A tryptophan on a short helix, flanked by proline, methionine and isoleucine side chains, marked one end of the binding site on the dihydrodipicolinate reductase N-terminal domain-containing protein from a marine sediment metagenome. From there the site ran along a strand and across a nonpolar loop to a cluster of basic residues. All structures and binding changes described here were computed predictions, not experimental observations.

Target sequence: MKRKIKVILWGLGNMGSIIAKELFKKERVEIVGAIARRKEKEGKDLGRLLNFDKELGIRVTNDAKSLFETTETDILLHCTTSFVEQVYHQIKLALEKRINVITIAEEMYNPWIKNQELAEKIDNLAKINNVTVLGTGINPAFSIILS

Starting 75-residue minibinder: MRRRRERLRRLLRRFLDEFLRGFISFSDPENLISILVMLFRIAVEDYVDDDDFEEFEEEVRREIREWLRENYGRF

Co-folded model of the target and the binder:
């Protein structure tokens, strides 16, 4: 039996919700946690927030640090629409917990040209913590290959 | 067998060309490659069964390494 990839979702806006729904279709992916900024989402079941017919047993939290400390995770899917300083803080928190990061944040698409300081800081954190960071832009490759 | 391998290679090249257009940072190249293999396997889950993917996995890893060497000189 193949081990499933354990994914935490951070960001449940339009794109984060679309990606979450696609990930639930994948046999090799297990969503193990979800993070959202807004208080009206905190504590609610992810399945209810995604308008599924049933609860998924995954409660949304606004406390990312506690979630990372208590949950075995392979990858953070980072789908927030935050300003650059918040994006840095969010990614840093995961890297310091030795979690690999895939982010669709626009600030992370081409940071070596547009924000070299951000790129250097994240690059150093990834190396120090022996993890991988991928900034993929708004459309992770899941749907591109399926077309 | 040759047709299934060629299809997988084409899918892999499209995956790499489209997925790796942005930021990449890593410490351990094998960790990056393992993540890319894992993501590619998820992406082609509906087209390639487990036995075929496992048969070609080493070739997938080699092609990812070669792509990274060609496109990221630090690799």
């Amino acid at each position: 039996m193949k081990r499933k990839i354990k994914v935490i979702l951070w960001g449940l806006g339009n794109m984060g919700s679309i990606i979450a729904k696609e990930l639930f279709k994948k046999e090799r992916v297990e969503i193990v946690g979800a993070i959202a900024r807004r208080k009206e989402k905190e504590g609610k079941d992810l399945g209810r927030l995604l308008n599924f017919d049933k609860e998924l047993g995954i409660r949304v939290t606004n406390d990312a640090k506690s979630l990372f400390e208590t949950t075995e995770t392979d990858i953070l899917l980072h789908c927030t629409t935050s300003f650059v300083e918040q994006v840095y803080h969010q990614i840093k928190l995961a890297l310091e917990k030795r979690i690999n990061v895939i982010t669709i944040a626009e600030e992370m698409y081409n940071p070596w040209i547009k924000n070299q300081e951000l790129a250097e800081k994240i690059d150093n954190l990834a190396k120090i913590n022996n993890v991988t960071v991928l900034g993929t832009g708004i459309n992770p490759a899941f749907s591109i290959i399926l077309s | 067998m040759r047709r299934r391998r060629e299809r997988l290679r084409r899918l892999l090249r499209r995956f790499l060309d489209e997925f790796l257009r942005g930021f990449i940072s890593f410490s351990d190249p094998e960790n990056l490659i393992s993540i890319l293999v894992m993501l590619f396997r998820i992406a082609v889950e509906d087209y390639v069964d487990d036995d075929d993917f496992e048969e070609f996995e080493e070739e997938v890893r080699r092609e990812i390494r070669e792509w990274l060497r060609e496109n990221y000189g630090r690799f």

The binder laid a short strand against the target's V133 and G135, with F23 reaching toward target W112, while its helices covered the neighbouring surface. Each mutant was made from the working design, the best so far, and compared with it. Substituted residues always belong to the binder, and the residues they touch to the target.

The first mutant combined F15M, F26D and L36I. F15, in the first helix, had rested on target A141, the strand residue F26 on T132, and L36, in the second helix, lightly on L134. Predicted affinity was lower. D26 hydrogen-bonded to T132, but M15 and I36 found no steady partner, so the new bond may not have repaid the lost nonpolar contact.

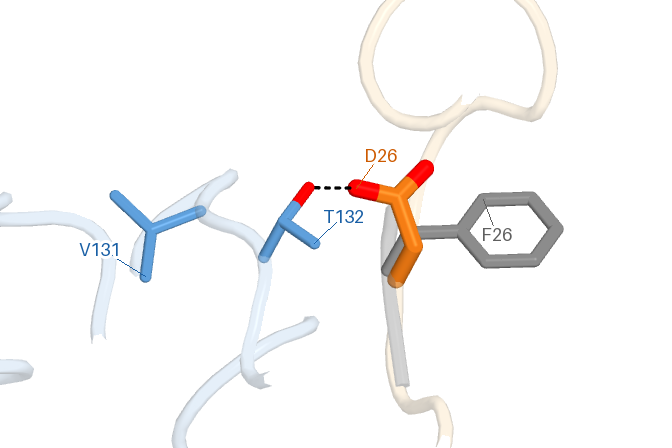
F26D beside target V131 and T132, with the old side chain gray, the new one orange and target residues blue. Each close-up shows one of several predicted models, with close polar atoms joined by dashes; the text counts only contacts that most of the models share.

N31D altered a second-helix asparagine that hydrogen-bonded to target N100 and T132. The mutant was predicted to bind better and became the working design. D31 made no steady target contact, so the contacts did not explain the gain. Polar groups pay to shed water at an interface, and the original bonds may have been worth little.

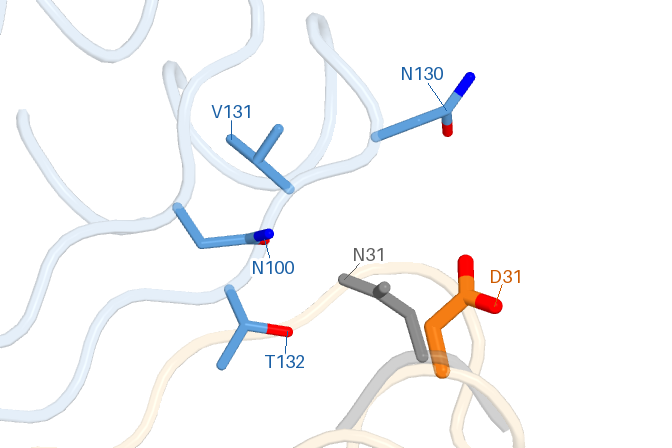
N31D with target N100, N130, V131 and T132.

Farther along that helix, I42M replaced an isoleucine nestled among target I5, K26, V29 and F142. Predicted affinity fell. Methionine kept K26 and V29 but lost I5, F142 and the backbone hydrogen bond to K26, suggesting that a flexible, unbranched chain filled this hollow less well.

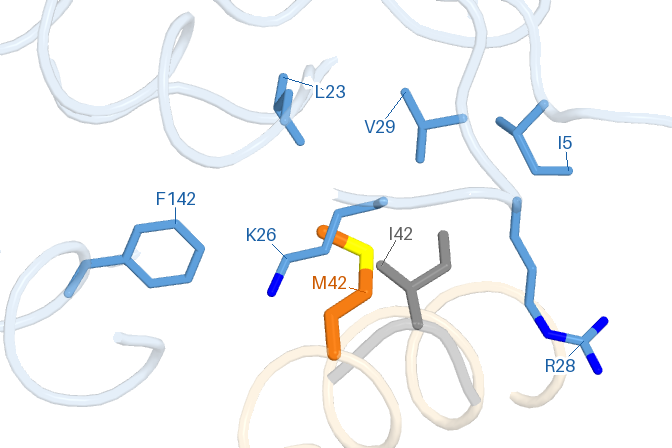
I42M among target I5, K26, V29 and F142.

The reversion D31N came with Y47E and D50P. D31 had no steady partner, the loop residue Y47 lay against target L146 and hydrogen-bonded to its backbone, and D50, in the third helix, formed a salt bridge with target R28. This mutant was predicted to bind far worse. N31 regained its hydrogen bonds, but E47 only grazed L146 and S147, and P50 lost the bridge. Proline may also have strained the helix, though the effects could not be separated.

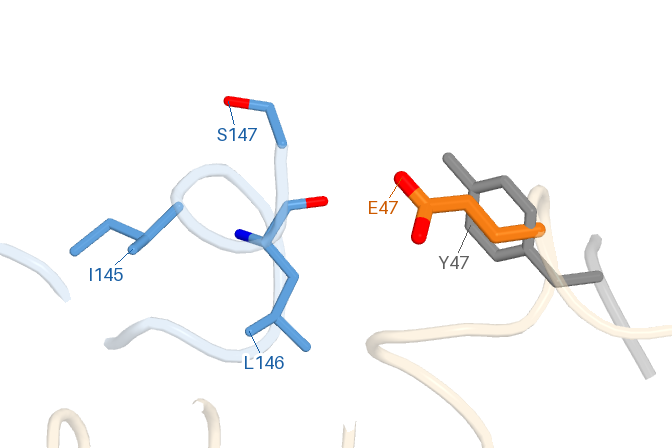
Y47E near target I145, L146 and S147.

F19L, L36K and Y47N were tried together. The first-helix F19 had covered target L134, T136, P140 and A141, L36 had brushed L134, and Y47 had held L146. Predicted affinity was much lower. L19 only skimmed T136 and A141, N47 lost its hold, and K36 put a charge near nonpolar L134. Any of these could have contributed.

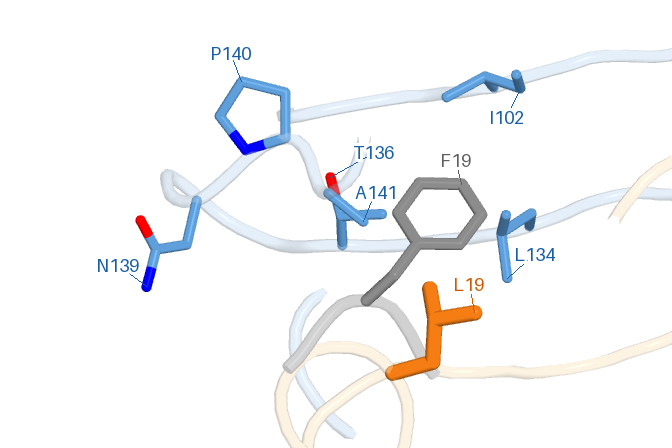
F19L over target L134, T136, P140 and A141.

F26M changed a strand residue that, in the working design, only brushed target K127, V131 and T132. The mutant was predicted to bind much worse. Methionine made the same faint contacts, leaving the loss unexplained at the interface. The ring perhaps supported the binder's own fold.

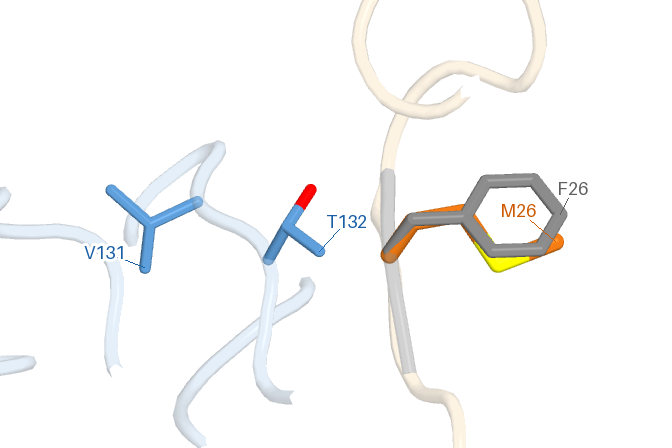
F26M beside target V131 and T132.

Another mutant carried A43V, Y47V and D50Y. The second-helix A43 had touched target I145, while Y47 held L146 and D50 paired with R28. Predicted affinity dropped. V43 added contact with F142 and a backbone hydrogen bond to K26, but V47 lost L146 and Y50 merely grazed M1 and R28. The lost tyrosine contact and salt bridge probably outweighed the added packing.

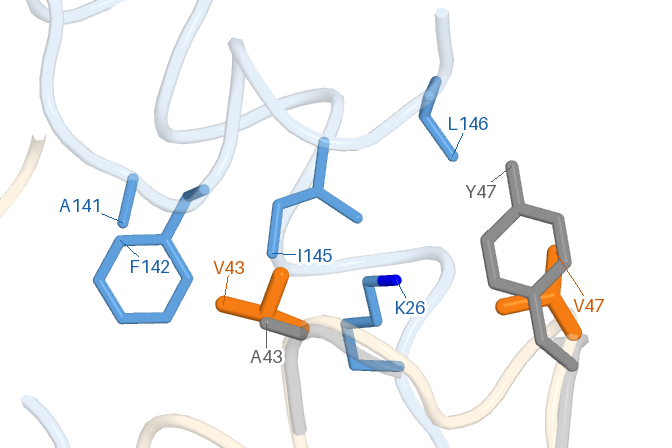
A43V and Y47V with target K26, F142, I145 and L146.

I42L placed an isomer of isoleucine in the hollow formed by target I5, K26, V29 and F142. It was predicted to bind worse. Leucine kept the backbone bond to K26 and reached R28, yet lost I5 and F142, as methionine had. Shape, beyond hydrophobicity alone, appeared to matter here.

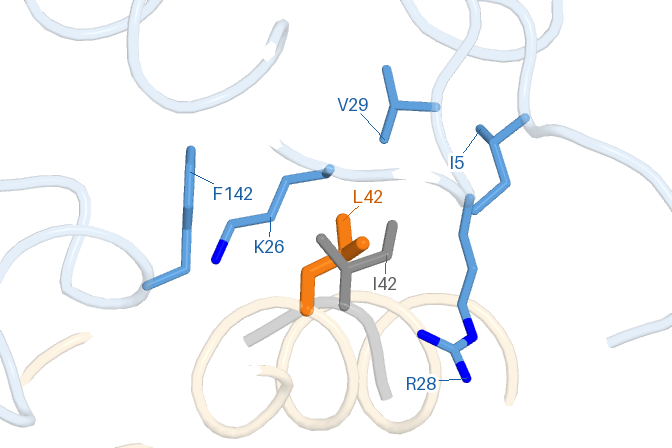
I42L among target I5, K26, R28, V29 and F142.

F23A removed the strand's ring from a pocket lined by target M108, P111, W112, A119, I122, D123 and V133, where the residue also made backbone hydrogen bonds to Y109 and G135. Predicted affinity was lower. Alanine retained only P111 and the bond to G135, presumably leaving the largely nonpolar pocket unfilled.

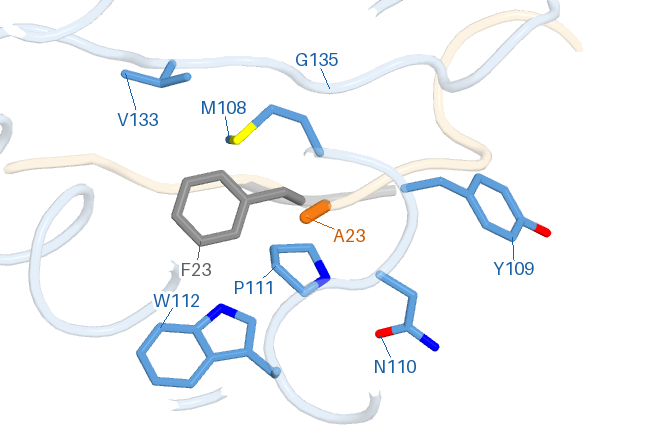
F23A with target M108, Y109, P111, W112, V133 and G135.

Just before the strand, G22R gave a side chain to a loop glycine that lightly touched target Y109 and G135. The mutant was predicted to bind worse. Arginine lay against Y109 and T136, hydrogen-bonding to the former and to the backbone of the latter. These gains did not account for the result, but the turn may have needed glycine's backbone freedom.

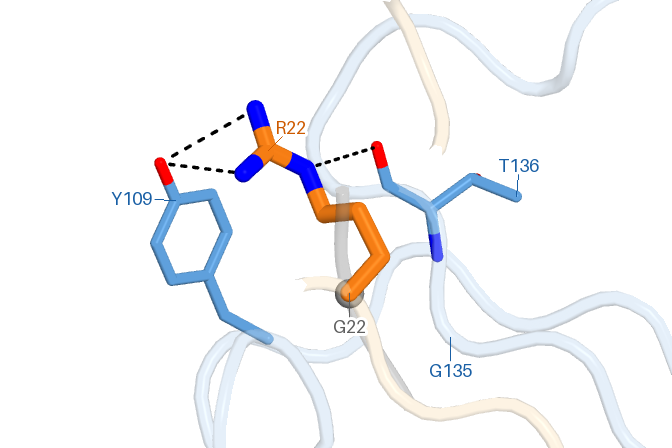
G22R beside target Y109, G135 and T136.

F19N, F23G and S27G together removed the ring over target L134, T136, P140 and A141, the ring in the W112 pocket, and a loop serine that touched K127 and hydrogen-bonded to N130. Predicted affinity was about the same. The binder settled in a different position, with N19 and G23 making only faint contacts and the G27 backbone bonding to D123. Binder F26 now met W112 and A119, so another ring may have stood in for F23.

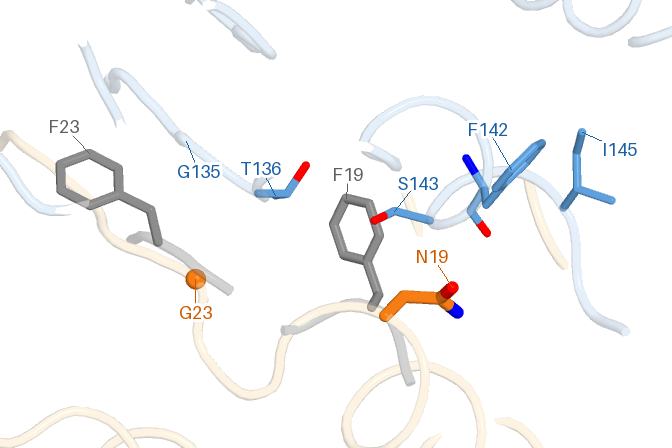
F23G and F19N near target G135, T136, S143 and I145, with the old binder laid onto the new pose.

F15M, G22L and R41Q made up the next mutant. F15 had rested on target A141 and I145, G22 had skimmed Y109 and G135, and the second-helix R41 had lain against the like-charged R28. It was predicted to bind worse. The binder moved, L22 met Y109, L134 and T136, M15 had no steady partner, and Q41 only grazed K26 and R28. Binder F23 lost its backbone bond to Y109. Losing the glycine or the F15 ring may have cost more than relieving the repulsion returned.

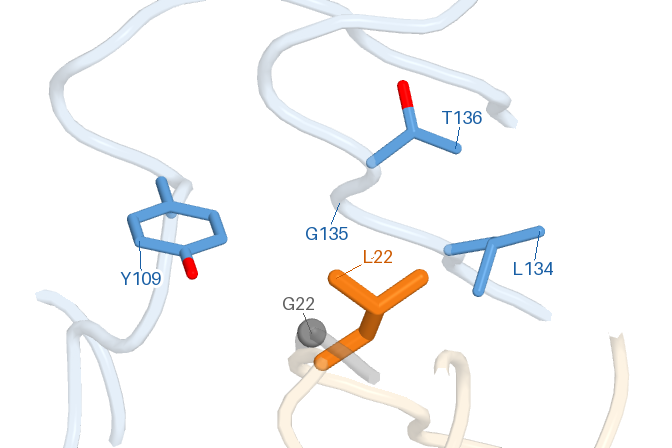
G22L with target Y109, L134, G135 and T136.

R21N shortened a loop residue that just reached target Y109. Predicted affinity was essentially unchanged. Asparagine brushed Y109 and N110, consistent with a peripheral position that contributed little.

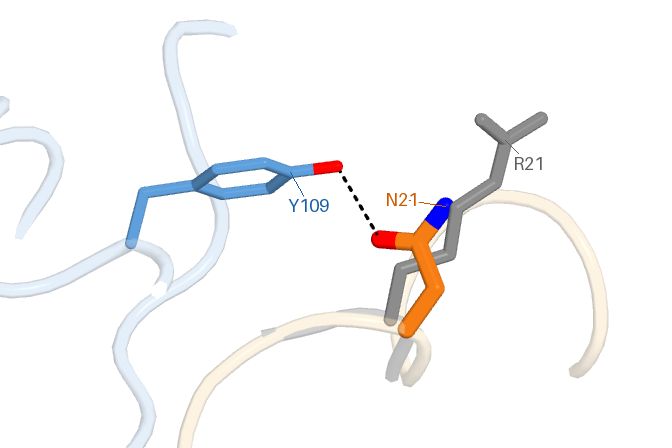
R21N beside target Y109.

L32I moved the branch point of a second-helix leucine in slight contact with target T132 and L134. The mutant was predicted to bind far worse. Isoleucine still grazed T132, and so small a contact change did not explain the loss. Branching next to the backbone may have disturbed the helix or the binder's core.

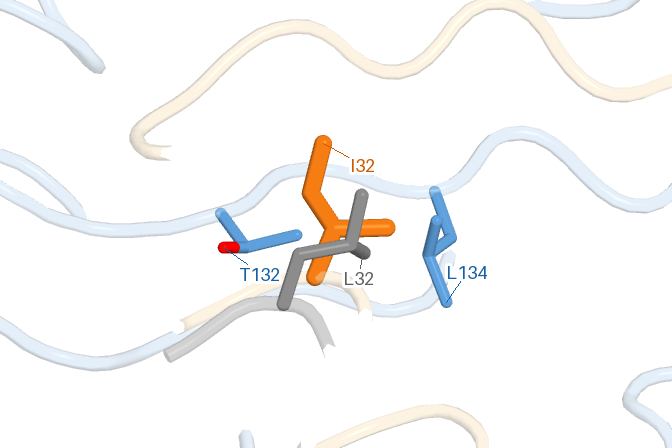
L32I near target T132 and L134.

F19T put a small polar residue in place of the ring covering target L134, T136, P140 and A141. Predicted affinity hardly moved. Threonine kept only A141, implying that the ring, for all its contacts, was dispensable, and that its loss alone was unlikely to explain the earlier mutant containing F19L.

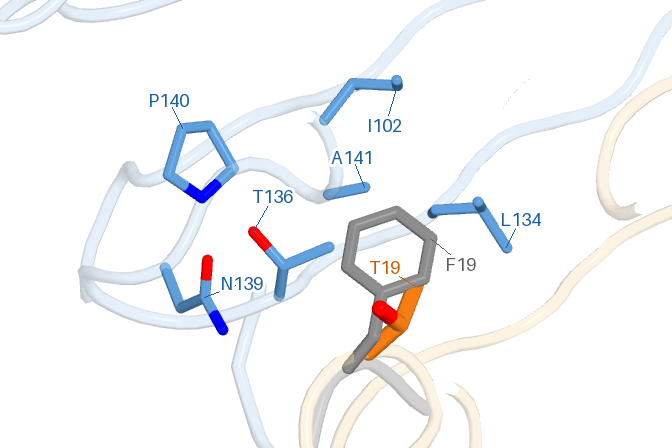
F19T over target L134, T136, P140 and A141.

E18R reversed the charge of a first-helix residue resting on target I144. The mutant was predicted to bind about as well as the working design. Arginine only brushed N139 and I144, and with neither residue forming a salt bridge, charge probably mattered little.

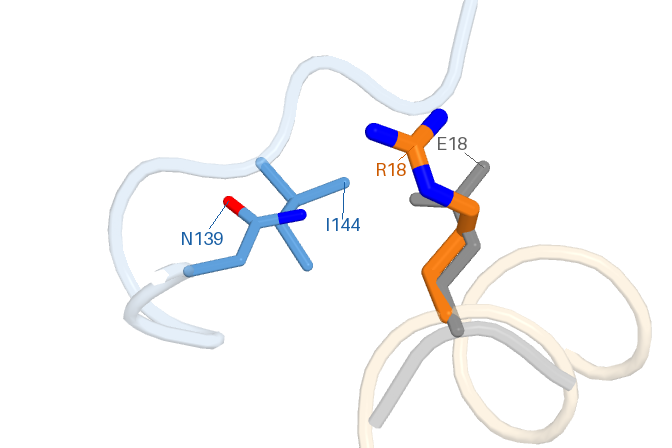
E18R near target N139 and I144.

L39Q introduced an amide where a second-helix leucine lay against target I102 and F142. Predicted affinity declined. Glutamine kept both contacts and hydrogen-bonded to the backbone of P140, but that bond probably did not repay the burial of a polar group among nonpolar side chains.

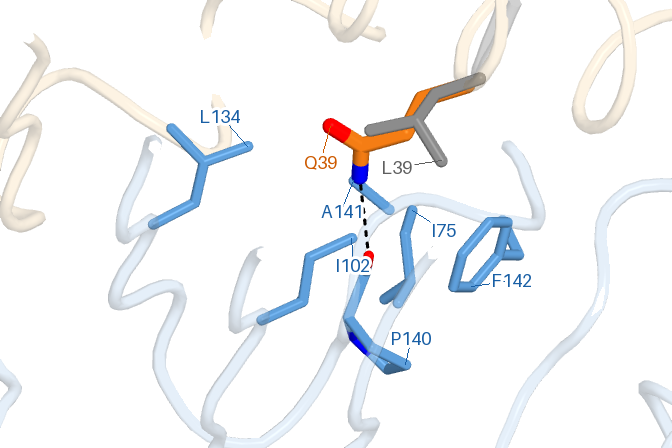
L39Q among target I102, P140 and F142.

F19N and S27G were also combined with L20F. F19 had covered target L134, T136, P140 and A141, the loop residue L20 had only skimmed L134, and S27 had engaged K127 and N130. The mutant was predicted to bind better and became the working design. N19 kept A141, while F20 spread over L134, T136 and A141, taking over much of the old ring's patch. G27 made a backbone hydrogen bond with V131, and the backbone of binder D28 bonded to N130. A better-placed ring and longer strand pairing were both plausible causes, but neither was tested alone.

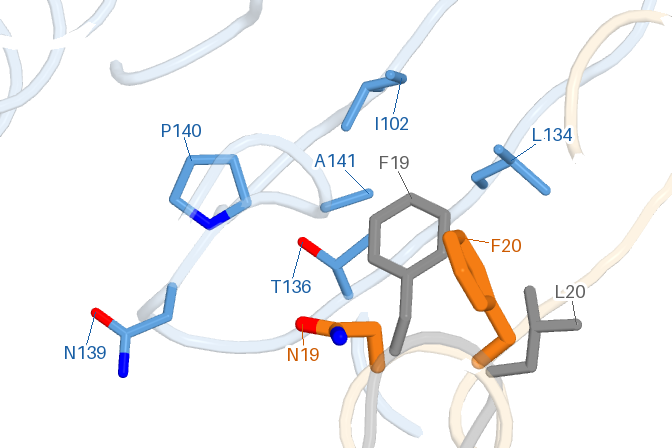
F19N and L20F over target L134, T136, P140 and A141.

That design, carrying F19N, L20F, S27G and N31D, was the best overall. It had a confidently modelled interface and was predicted to bind far better than the starting binder.

Final sequence: MRRRRERLRRLLRRFLDENFRGFISFGDPEDLISILVMLFRIAVEDYVDDDDFEEFEEEVRREIREWLRENYGRF

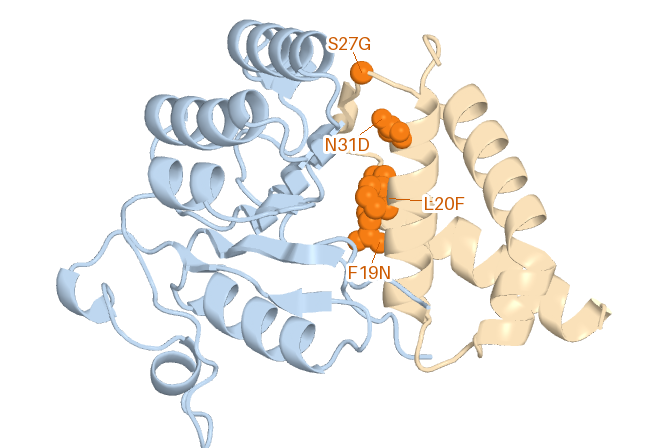
The final complex, with the target pale blue, the binder pale orange and side chains that differ from the start as orange spheres.

The predictions favored a binder strand that paired with the target backbone at V131, V133 and G135 and set an aromatic ring, here F23, into the W112 pocket. They favored nonpolar cover on the neighbouring surface: F20 over target L134, T136 and A141, leucine at binder position 39 against I102 and F142, and isoleucine specifically at 42 beside I5 and V29. Acidic binder residues E45, D50 and E54 complemented target R28 and K2, although none was tested alone.

Aspartate was preferred to asparagine at binder position 31, while 18, 19 and 21 tolerated the single substitutions tried. G22, F26 and L32 were best left alone despite their sparse contacts, and every mutant that replaced F15, Y47 or D50 had lower predicted affinity, always alongside other changes. The predictions discouraged emptying the aromatic pocket without a replacement ring, burying polar groups in the nonpolar patch, and assuming that an extra hydrogen bond meant tighter binding.